Nanobody variants against the RNA-binding protein KhpA

The target is the bacterial RNA-binding protein KhpA.

Target sequence: MKALLEYIARNLVDTPEAVRIKERSGRFTITYHLSVAPSETGKVIGRNGRVAKAIRDLMGVAAARQKKRVHVDIE

Starting nanobody sequence: QLQLVESGGGLVQAGGSMRLSCAASGSYSKYIDGWHRQAPGKQRELVAAIVGRNTVYDDSVKGRFTISRDNTKNTVYLQMNSLKVEDTAVYYCARLVLEDDGGLYWGQGTQVTVSS

Co-folded model of the target and the binder:
């Protein structure tokens, strides 16, 4: 799950080396704190937040086997 | 308008092989293709995704399934080897569009049935 989000973020930005992901696992949820180079946050969010929503939708489907809700916080 | 059309599903014996294809109709520069599956009574789950030059697989299919892509045909494939009864599901092609009209888009699905 973390690797999937990392690959997505690295492919979205021009400075993949600046991508950082922190994972916090709970009993019923997994939270990923994603940061990218500050000048590139807009690429991860997209117009009207549509890219961020798409990423969250995919991560939610990918977490279904673990029976946990996934939260992606873009910092 | 993005359309995804799956093909190649059907009935196969356990231990057998099958290749699924997904033709996409659309021109996007940033996207991620993947295969998902949904067995009866279960939630849809990610099977495999291709992200740039990297691939991600669910642990249950690692070593047996291979996702690949032909960019000239705008088509993504799932080669499934050593099939098990547990692989029985409707398989969906999906595209995650990572640009202005972003979203997670689905095909109609193709049934794969693995018999023992």
């Amino acid at each position: 799950m973390k690797a999937l989000l990392e690959y997505i973020a690295r492919n979205l930005v021009d400075t993949p080396e600046a991508v950082r992901i922190k994972e916090r696992s709970g009993r019923f949820t997994i939270t990923y704190h994603l940061s990218v180079a500050p000048s590139e946050t807009g690429k991860v969010i997209g117009r009207n937040g549509r890219v961020a929503k798409a990423i969250r939708d995919l991560m939610g489907v990918a977490a279904a086997r673990q029976k946990k809700r996934v939260h992606v916080d873009i910092e | 308008q993005l359309q995804l059309v799956e093909s190649g599903g059907g009935l196969v014996q356990a231990g057998g092989s099958m290749r699924l294809s997904c033709a996409a109709s659309g021109s996007y520069s940033k996207y991620i293709d993947g295969w998902h599956r949904q067995a009866p009574g279960k939630q849809r789950e990610l099977v495999a995704a291709i992200v740039g030059r990297n691939t991600v697989y669910d642990d249950s299919v690692k070593g047996r399934f291979t996702i690949s892509r032909d960019n000239t045909k705008n088509t993504v494939y799932l080669q499934m080897n050593s099939l098990k009864v547990e692989d029985t599901a409707v398989y969906y092609c999906a595209r995650l569009v990572l640009e202005d009209d972003g979203g997670l888009y689905w095909g109609q699905g193709t049934q794969v049935t693995v018999s023992s």

All structures and binding effects described here are computed predictions, and none should be taken as an experimental result.

The first variant carries L96F in CDR3, which is predicted to diminish binding sharply. In the starting nanobody, Leu96 rests against Ala54 and Leu58 on a target helix. With phenylalanine there, the binder cannot be placed on the target with confidence, so there are no new contacts to compare. A reasonable inference is that the site suits the shape of leucine and has trouble accepting a rigid ring. The starting design remains the parent sequence.

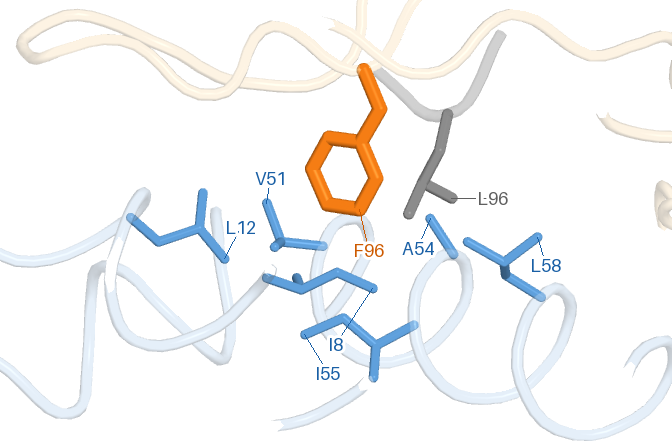
L96F among target Ile8, Leu12, Val51, Ala54, Ile55 and Leu58, with the old side chain in gray, the new one in orange and target residues in blue. Throughout, dashed lines are the polar contacts of just the one model drawn; some don't hold up in repeat predictions, and the text doesn't count them.

K30N/N54F/G102A changes a residue in each CDR and is inferior by the score. Binder position 30 trades a faint contact with target Leu12 for an equally faint one with Asn11, and Phe54 lies against target Tyr7 as the asparagine did. Ala102 settles onto target Arg50 and Val51, but binder Leu98 loses its contact with target Ile8. That lost hydrophobic contact may matter, though the blame cannot be assigned to any one mutation. The set is dropped.

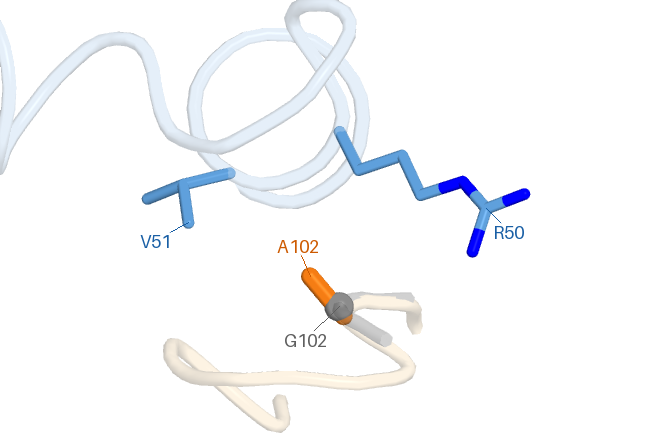
G102A beside target Arg50 and Val51.

With I32V in CDR1, predicted affinity is higher. Valine meets target Ile8 just as isoleucine did, and nearby binder Lys30 now leans on target Leu12. Valine keeps the branched, hydrophobic character with one carbon fewer, which may let the loop sit more closely against this helix. I32V enters the parent sequence.

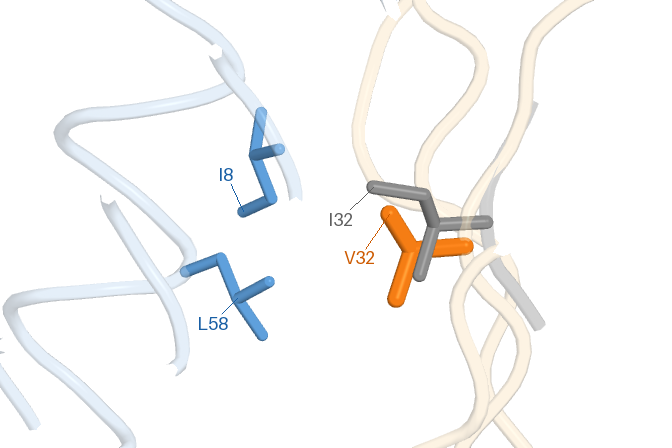
I32V with target Ile8 and Leu58.

N54M, in CDR2, gives a predicted loss. Both the old and new side chains lie against target Tyr7. Elsewhere, binder Gln43 picks up target Ala64, while binder Val56 lets go of target Leu4. A longer, greasier side chain might seem a good partner for a tyrosine ring, but it finds no additional partner and may disturb the way CDR2 sits. Asn54 stays.

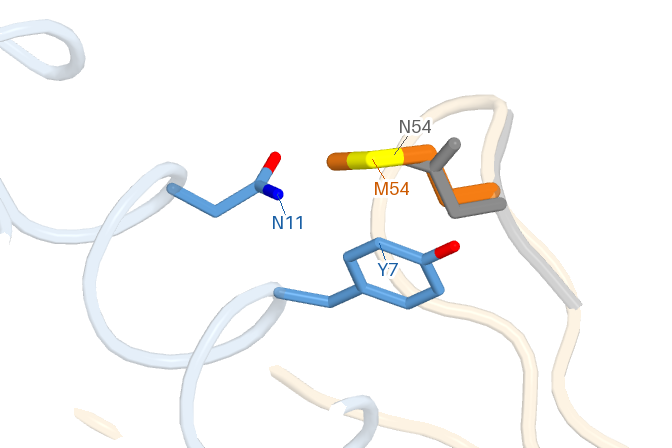
N54M near target Tyr7 and Asn11.

The variant A49L/L98V/D100Y leaves predicted affinity about the same. Leu49 reaches target Leu4 and Leu58, where alanine only grazed Leu4. Val98 keeps target Leu12 and adds Lys43 but gives up Ile8 and Ile55, and Tyr100 loses the aspartate's packing and hydrogen bond to the backbone of target Arg47. CDR1 gains hydrogen bonds to target Asn11 and Val13 and a salt bridge to Asp14, while binder Glu45, Val56 and Trp106 each lose some packing. Gains and losses seem to cancel, and the parent sequence is unchanged.

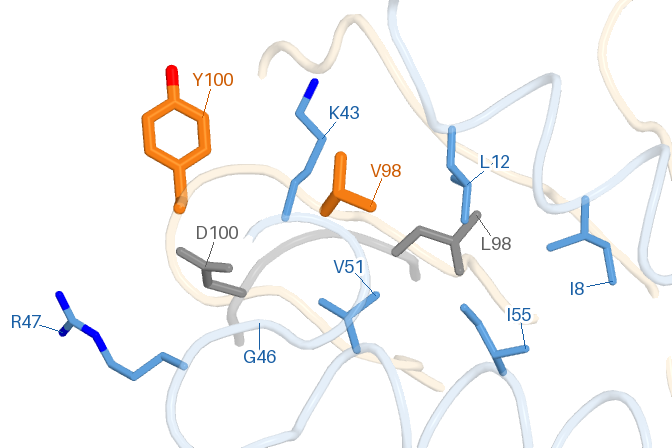
L98V and D100Y with target Ile8, Leu12, Lys43, Gly46, Arg47, Val51 and Ile55.

L104F in CDR3 is predicted to diminish binding. Leu104 covers target Asp57 and Leu58, and phenylalanine keeps both while extending to Val61. However, binder Trp106 loses its own contact with Val61, so the ring may simply displace a neighbor that already covered that spot. A new salt bridge between binder Asp101 and target Arg50 does not make up the difference, and Leu104 is retained.

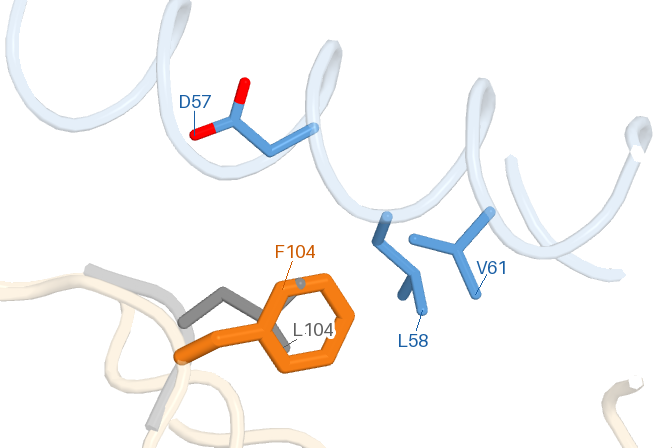
L104F against target Asp57, Leu58 and Val61.

Y31K/G102A is superior by the score. In CDR1, Tyr31 had no consistent target contact, and lysine only brushes target Asn11. In CDR3, the glycine's backbone hydrogen bond to target Arg50 gives way to alanine packing against target Arg50 and Val51. The added methyl group is the more visible explanation, but G102A is not tested alone here, and it also belonged to the inferior K30N/N54F/G102A. Both mutations join the parent sequence.

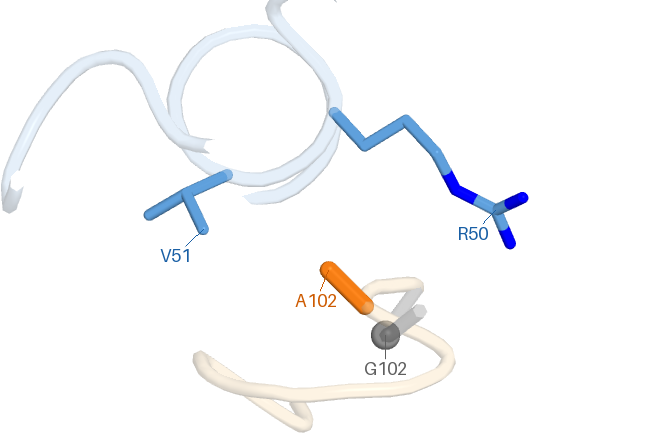
G102A next to target Arg50 and Val51.

For K30Y/V56L/G103K, the result is a large predicted loss. In the parent sequence, Lys30 hydrogen bonds to the backbone of target Asn11, Val56 sits on target Leu4 and Tyr7, and Gly103 skims target Ala54. The variant yields no reliable binding arrangement. All three side chains grow, so crowding is plausible, but their effects cannot be separated. None is kept.

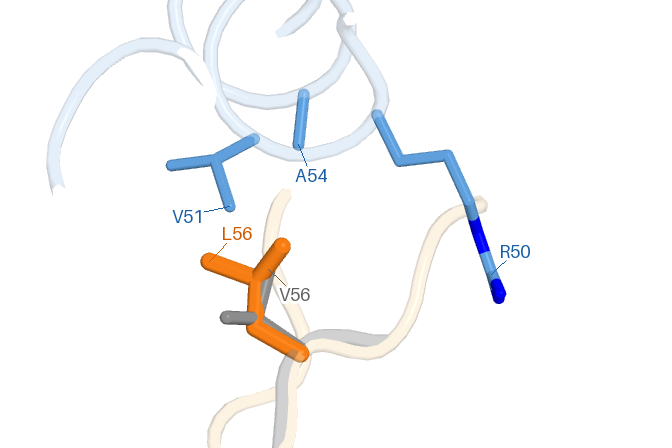
V56L with target Arg50, Val51 and Ala54, with the previous binder superimposed on the new pose.

With N54L, predicted affinity is lower. Leucine preserves the contact with target Tyr7, while over in CDR1, Lys30 loses its hydrogen bond to the backbone of target Asn11. Together with the methionine variant, this suggests that extra hydrophobic surface at binder position 54 is less useful than the small polar amide. The parent sequence keeps asparagine.

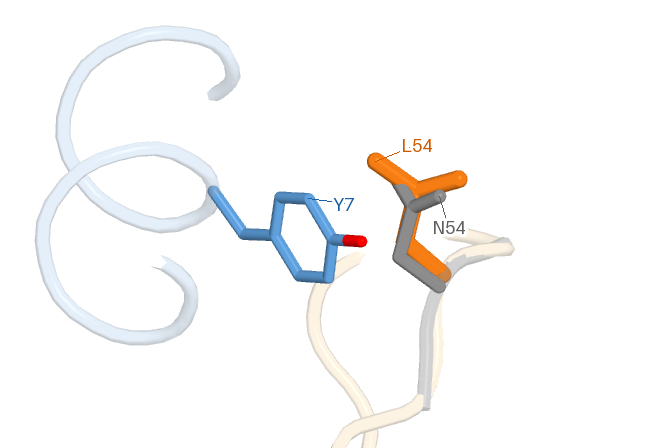
N54L beside target Tyr7.

V51I in CDR2 is about level with the parent sequence by the score. Binder Val51 contacts target Tyr7, Ile8 and Asn11, and isoleucine adds Leu4 to these. The backbone of binder Ala102 also gains a hydrogen bond to target Arg50. The extra carbon is apparently tolerated, though the contacts do not explain why the additions bring no benefit. The mutation is not carried forward.

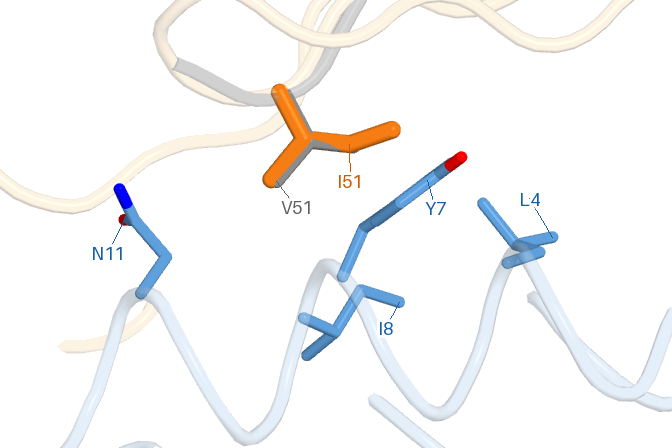
V51I facing target Leu4, Tyr7, Ile8 and Asn11.

The CDR3 pair L96M/G103S is far inferior by the score. Met96 keeps target Ala54 and Leu58 and also reaches Ile8 and Ile55, while binder Leu98 loses Ile55. Ser103 skims target Ala54 much as glycine did. The flexible methionine may compete with Leu98 for space, or serine may restrict a loop shape that glycine allows. The contacts alone do not account for so large a drop, and both mutations are discarded.

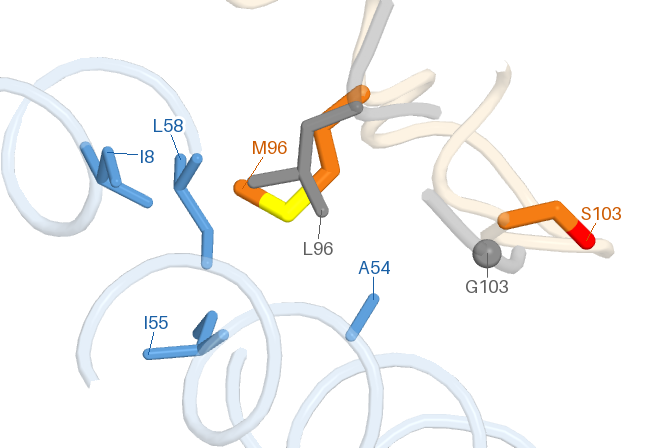
L96M and G103S with target Ile8, Ala54, Ile55 and Leu58.

L96I/V97W is predicted to diminish binding greatly. Ile96 holds target Leu58 but loses Ala54, and Trp97 finds no lasting contact where valine had a marginal one with Ala54. Binder Leu98 and Leu104 come away from target Ile55 and Leu58, respectively, and the hydrogen bond from binder Lys30 moves from the backbone of target Asn11 to that of Leu12. Branching nearer the backbone at position 96, or bulk at 97, may loosen the whole hydrophobic face of CDR3. The parent sequence stands.

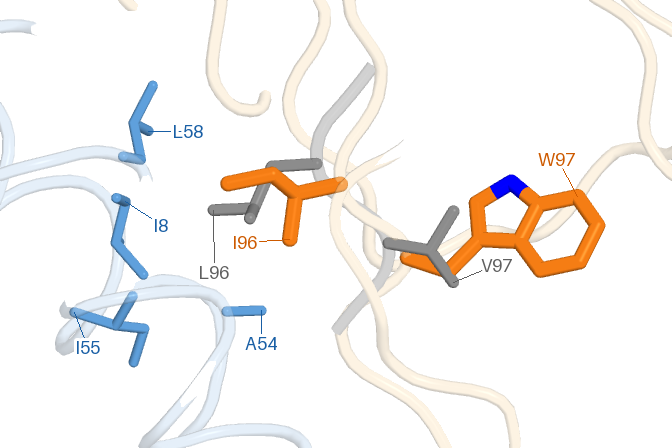
L96I and V97W with target Ile8, Ala54, Ile55 and Leu58.

G52K in CDR2 makes no appreciable difference to predicted affinity. Glycine and lysine both make only glancing contact with target Asn11, and the other change is that binder Glu45 no longer lies against target Arg65. The lysine probably extends toward solvent, where its charge would contribute little. Gly52 is retained.

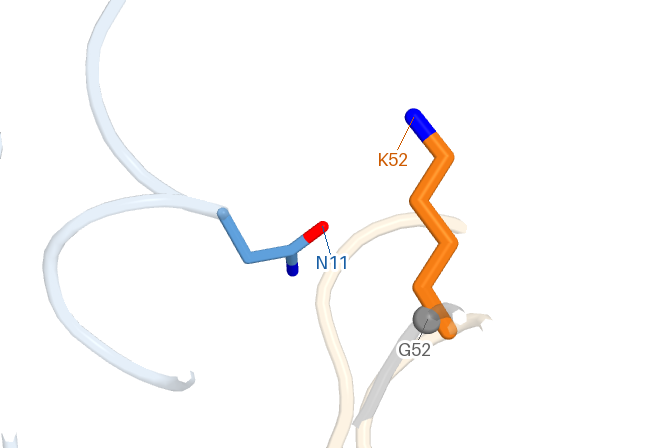
G52K near target Asn11.

A49F/G52Y puts two aromatic residues into CDR2 and produces a predicted loss. Phe49 makes fuller contact with target Leu4 than alanine did, while Tyr52 remains at the fringe of target Asn11. Meanwhile, binder Val51 loses target Ile8. One ring or both may prop the loop away from the helix, and neither is adopted.

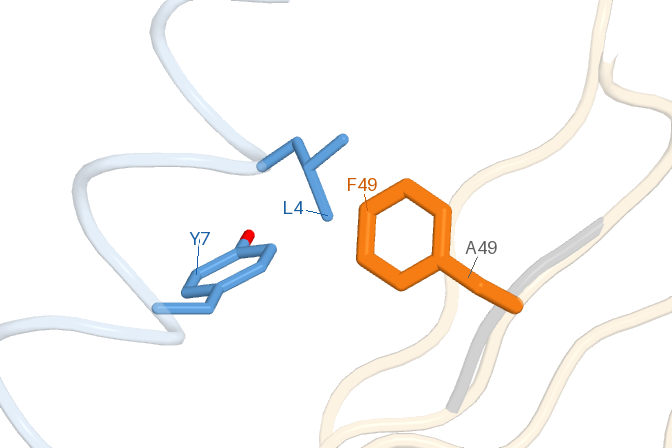
A49F beside target Leu4 and Tyr7.

With V51H/L98A/G103Y, predicted affinity is much lower. Binder Val51 had covered target Tyr7, Ile8 and Asn11, Leu98 had spanned target Ile8, Leu12 and Ile55, and Gly103 had grazed target Ala54. The modelled complex is now too uncertain to read contacts from. Cutting back a leucine that bridges two helices is a likely cost, although the histidine or tyrosine could also be responsible. The parent sequence is left as it is.

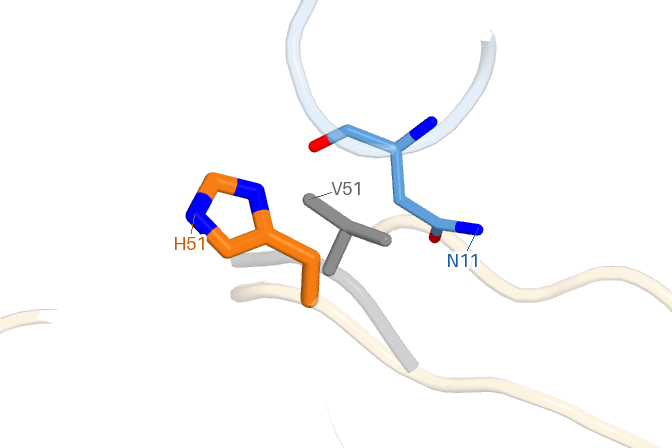
V51H and target Asn11, with the previous binder superimposed on the new pose.

N54L/L104Y brings a steep predicted loss. The original residues met target Tyr7 from position 54 and target Asp57 and Leu58 from position 104, but the variant has no dependable placement. N54L alone was unfavorable, as was phenylalanine at 104 in an earlier parent sequence, so two penalties may be adding up. Neither mutation goes forward.

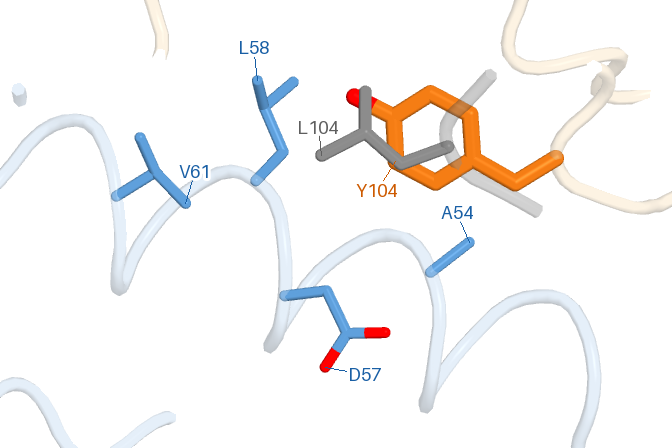
L104Y with target Ala54, Asp57, Leu58 and Val61.

The combination Y28F/K30R/G103R is far inferior by the score. Binder position 28 stays clear of the target, Arg30 keeps the hydrogen bond to the backbone of target Asn11 and also lies against that residue, and Arg103 loses the glycine's light contact with target Ala54. The whole binder shifts: its Val32 and Val51 leave target Ile8 and pick up Leu4, with Val32 also gaining Tyr7 and Val51 losing Asn11. This slide along the helix may explain the loss, though which mutation causes it is unclear. All three are set aside.

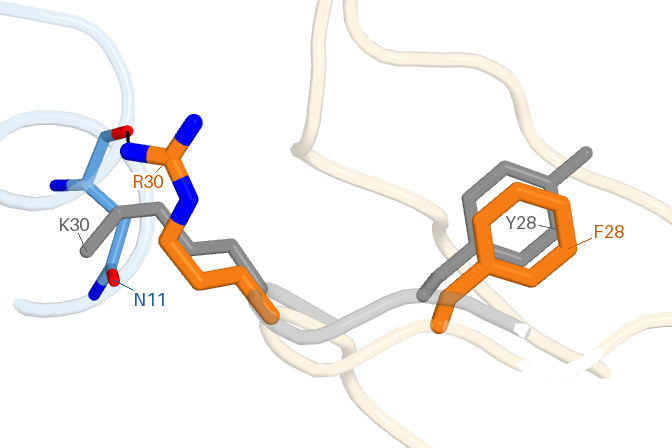
K30R and Y28F with target Asn11, with the previous binder superimposed on the new pose.

S29R/K31Y/V51A is predicted to boost binding. Arg29 has no stable target contact, where serine brushed target Asn11. The restored Tyr31 hydrogen bonds to Asn11 through its backbone, while binder Lys30 loses its bond to that residue. Ala51 keeps target Tyr7 and Asn11 but releases Ile8, which binder Leu96 now reaches, and binder Val56 adds target Ala3. A smaller residue at 51 may let the surrounding loops settle closer, but the credit belongs to the set. This variant becomes the parent sequence.

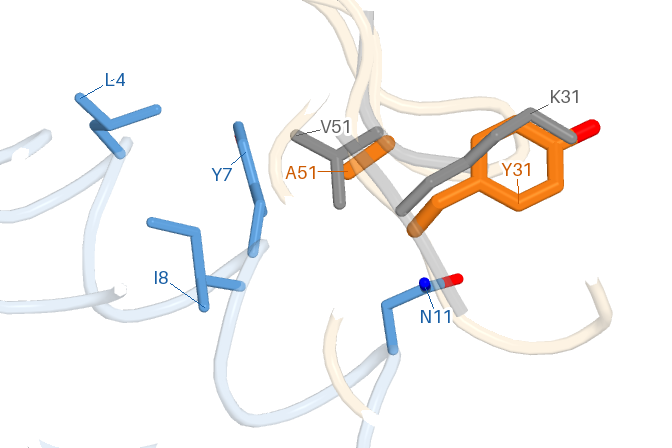
V51A and K31Y with target Leu4, Tyr7, Ile8 and Asn11.

G52A adds a single methyl group to CDR2, and predicted affinity is far lower. The glycine's slight contact with target Asn11 disappears, as do the hydrogen bond from binder Tyr31 to Asn11 and the contacts of binder Val32 with target Ile8 and binder Val56 with target Ala3. Since lysine was tolerated here in the previous parent sequence, glycine is not a general requirement. More likely, the arrangement that follows S29R/K31Y/V51A leaves little room for a side chain. Gly52 stays.

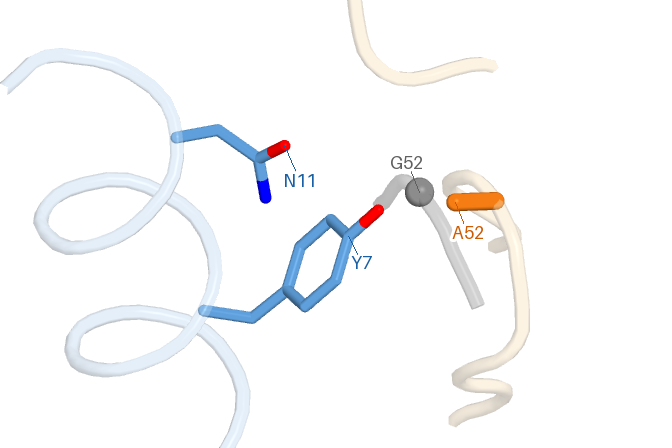
G52A near target Tyr7 and Asn11.

The best design overall is the one reached with S29R/K31Y/V51A. Because position 31 has returned to tyrosine, it differs from the start by S29R/I32V/V51A/G102A. Its predicted affinity is far higher than that of the starting nanobody, and its interface is modelled with confidence.

Final nanobody sequence: QLQLVESGGGLVQAGGSMRLSCAASGSYRKYVDGWHRQAPGKQRELVAAIAGRNTVYDDSVKGRFTISRDNTKNTVYLQMNSLKVEDTAVYYCARLVLEDDAGLYWGQGTQVTVSS

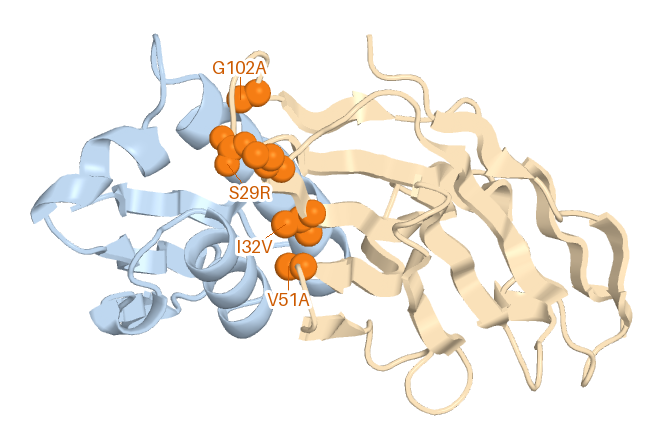
The final complex, with KhpA in pale blue, the nanobody in pale orange and the side chains that differ from the start as orange spheres.

What the predictions favor against KhpA is a closely fitted aliphatic surface laid across its helices. Binder Leu96, Leu98 and Leu104 form the center, together covering target Ile8, Leu12, Ala54, Ile55, Asp57 and Leu58. Leucine is the best-supported choice at all three. Phenylalanine alone is a predicted loss at either 96 or 104, while the evidence at 98 comes only from combined mutations. The framework extends this patch, with binder Trp106 on target Val61, binder Leu46 on target Ala62, and the acidic binder residues Glu45 and Asp58 forming salt bridges with target Arg65.

Around that center, the predictions favor small side chains: Val32 against target Ile8, Val56 against target Ala3, Leu4 and Tyr7, Ala51 against target Tyr7 and Asn11, and Ala102 against target Arg50 and Val51. Of these, only Val32 is shown to help by a single mutation. The rim suits polar groups, with binder Asn54 beside target Tyr7, the backbone of binder Tyr31 bonded to target Asn11, and binder Lys30 bonded to the backbone of target Leu12.

The predictions argue against aromatic rings at binder positions 96 and 104, larger hydrophobic residues at 54, and even an alanine at 52 in the final sequence. Gly103 is also safest left alone, since every variant that replaces it is a large predicted loss, although always alongside other mutations. An added contact is no guarantee of higher predicted affinity on this target, especially when a neighboring residue loses one in exchange.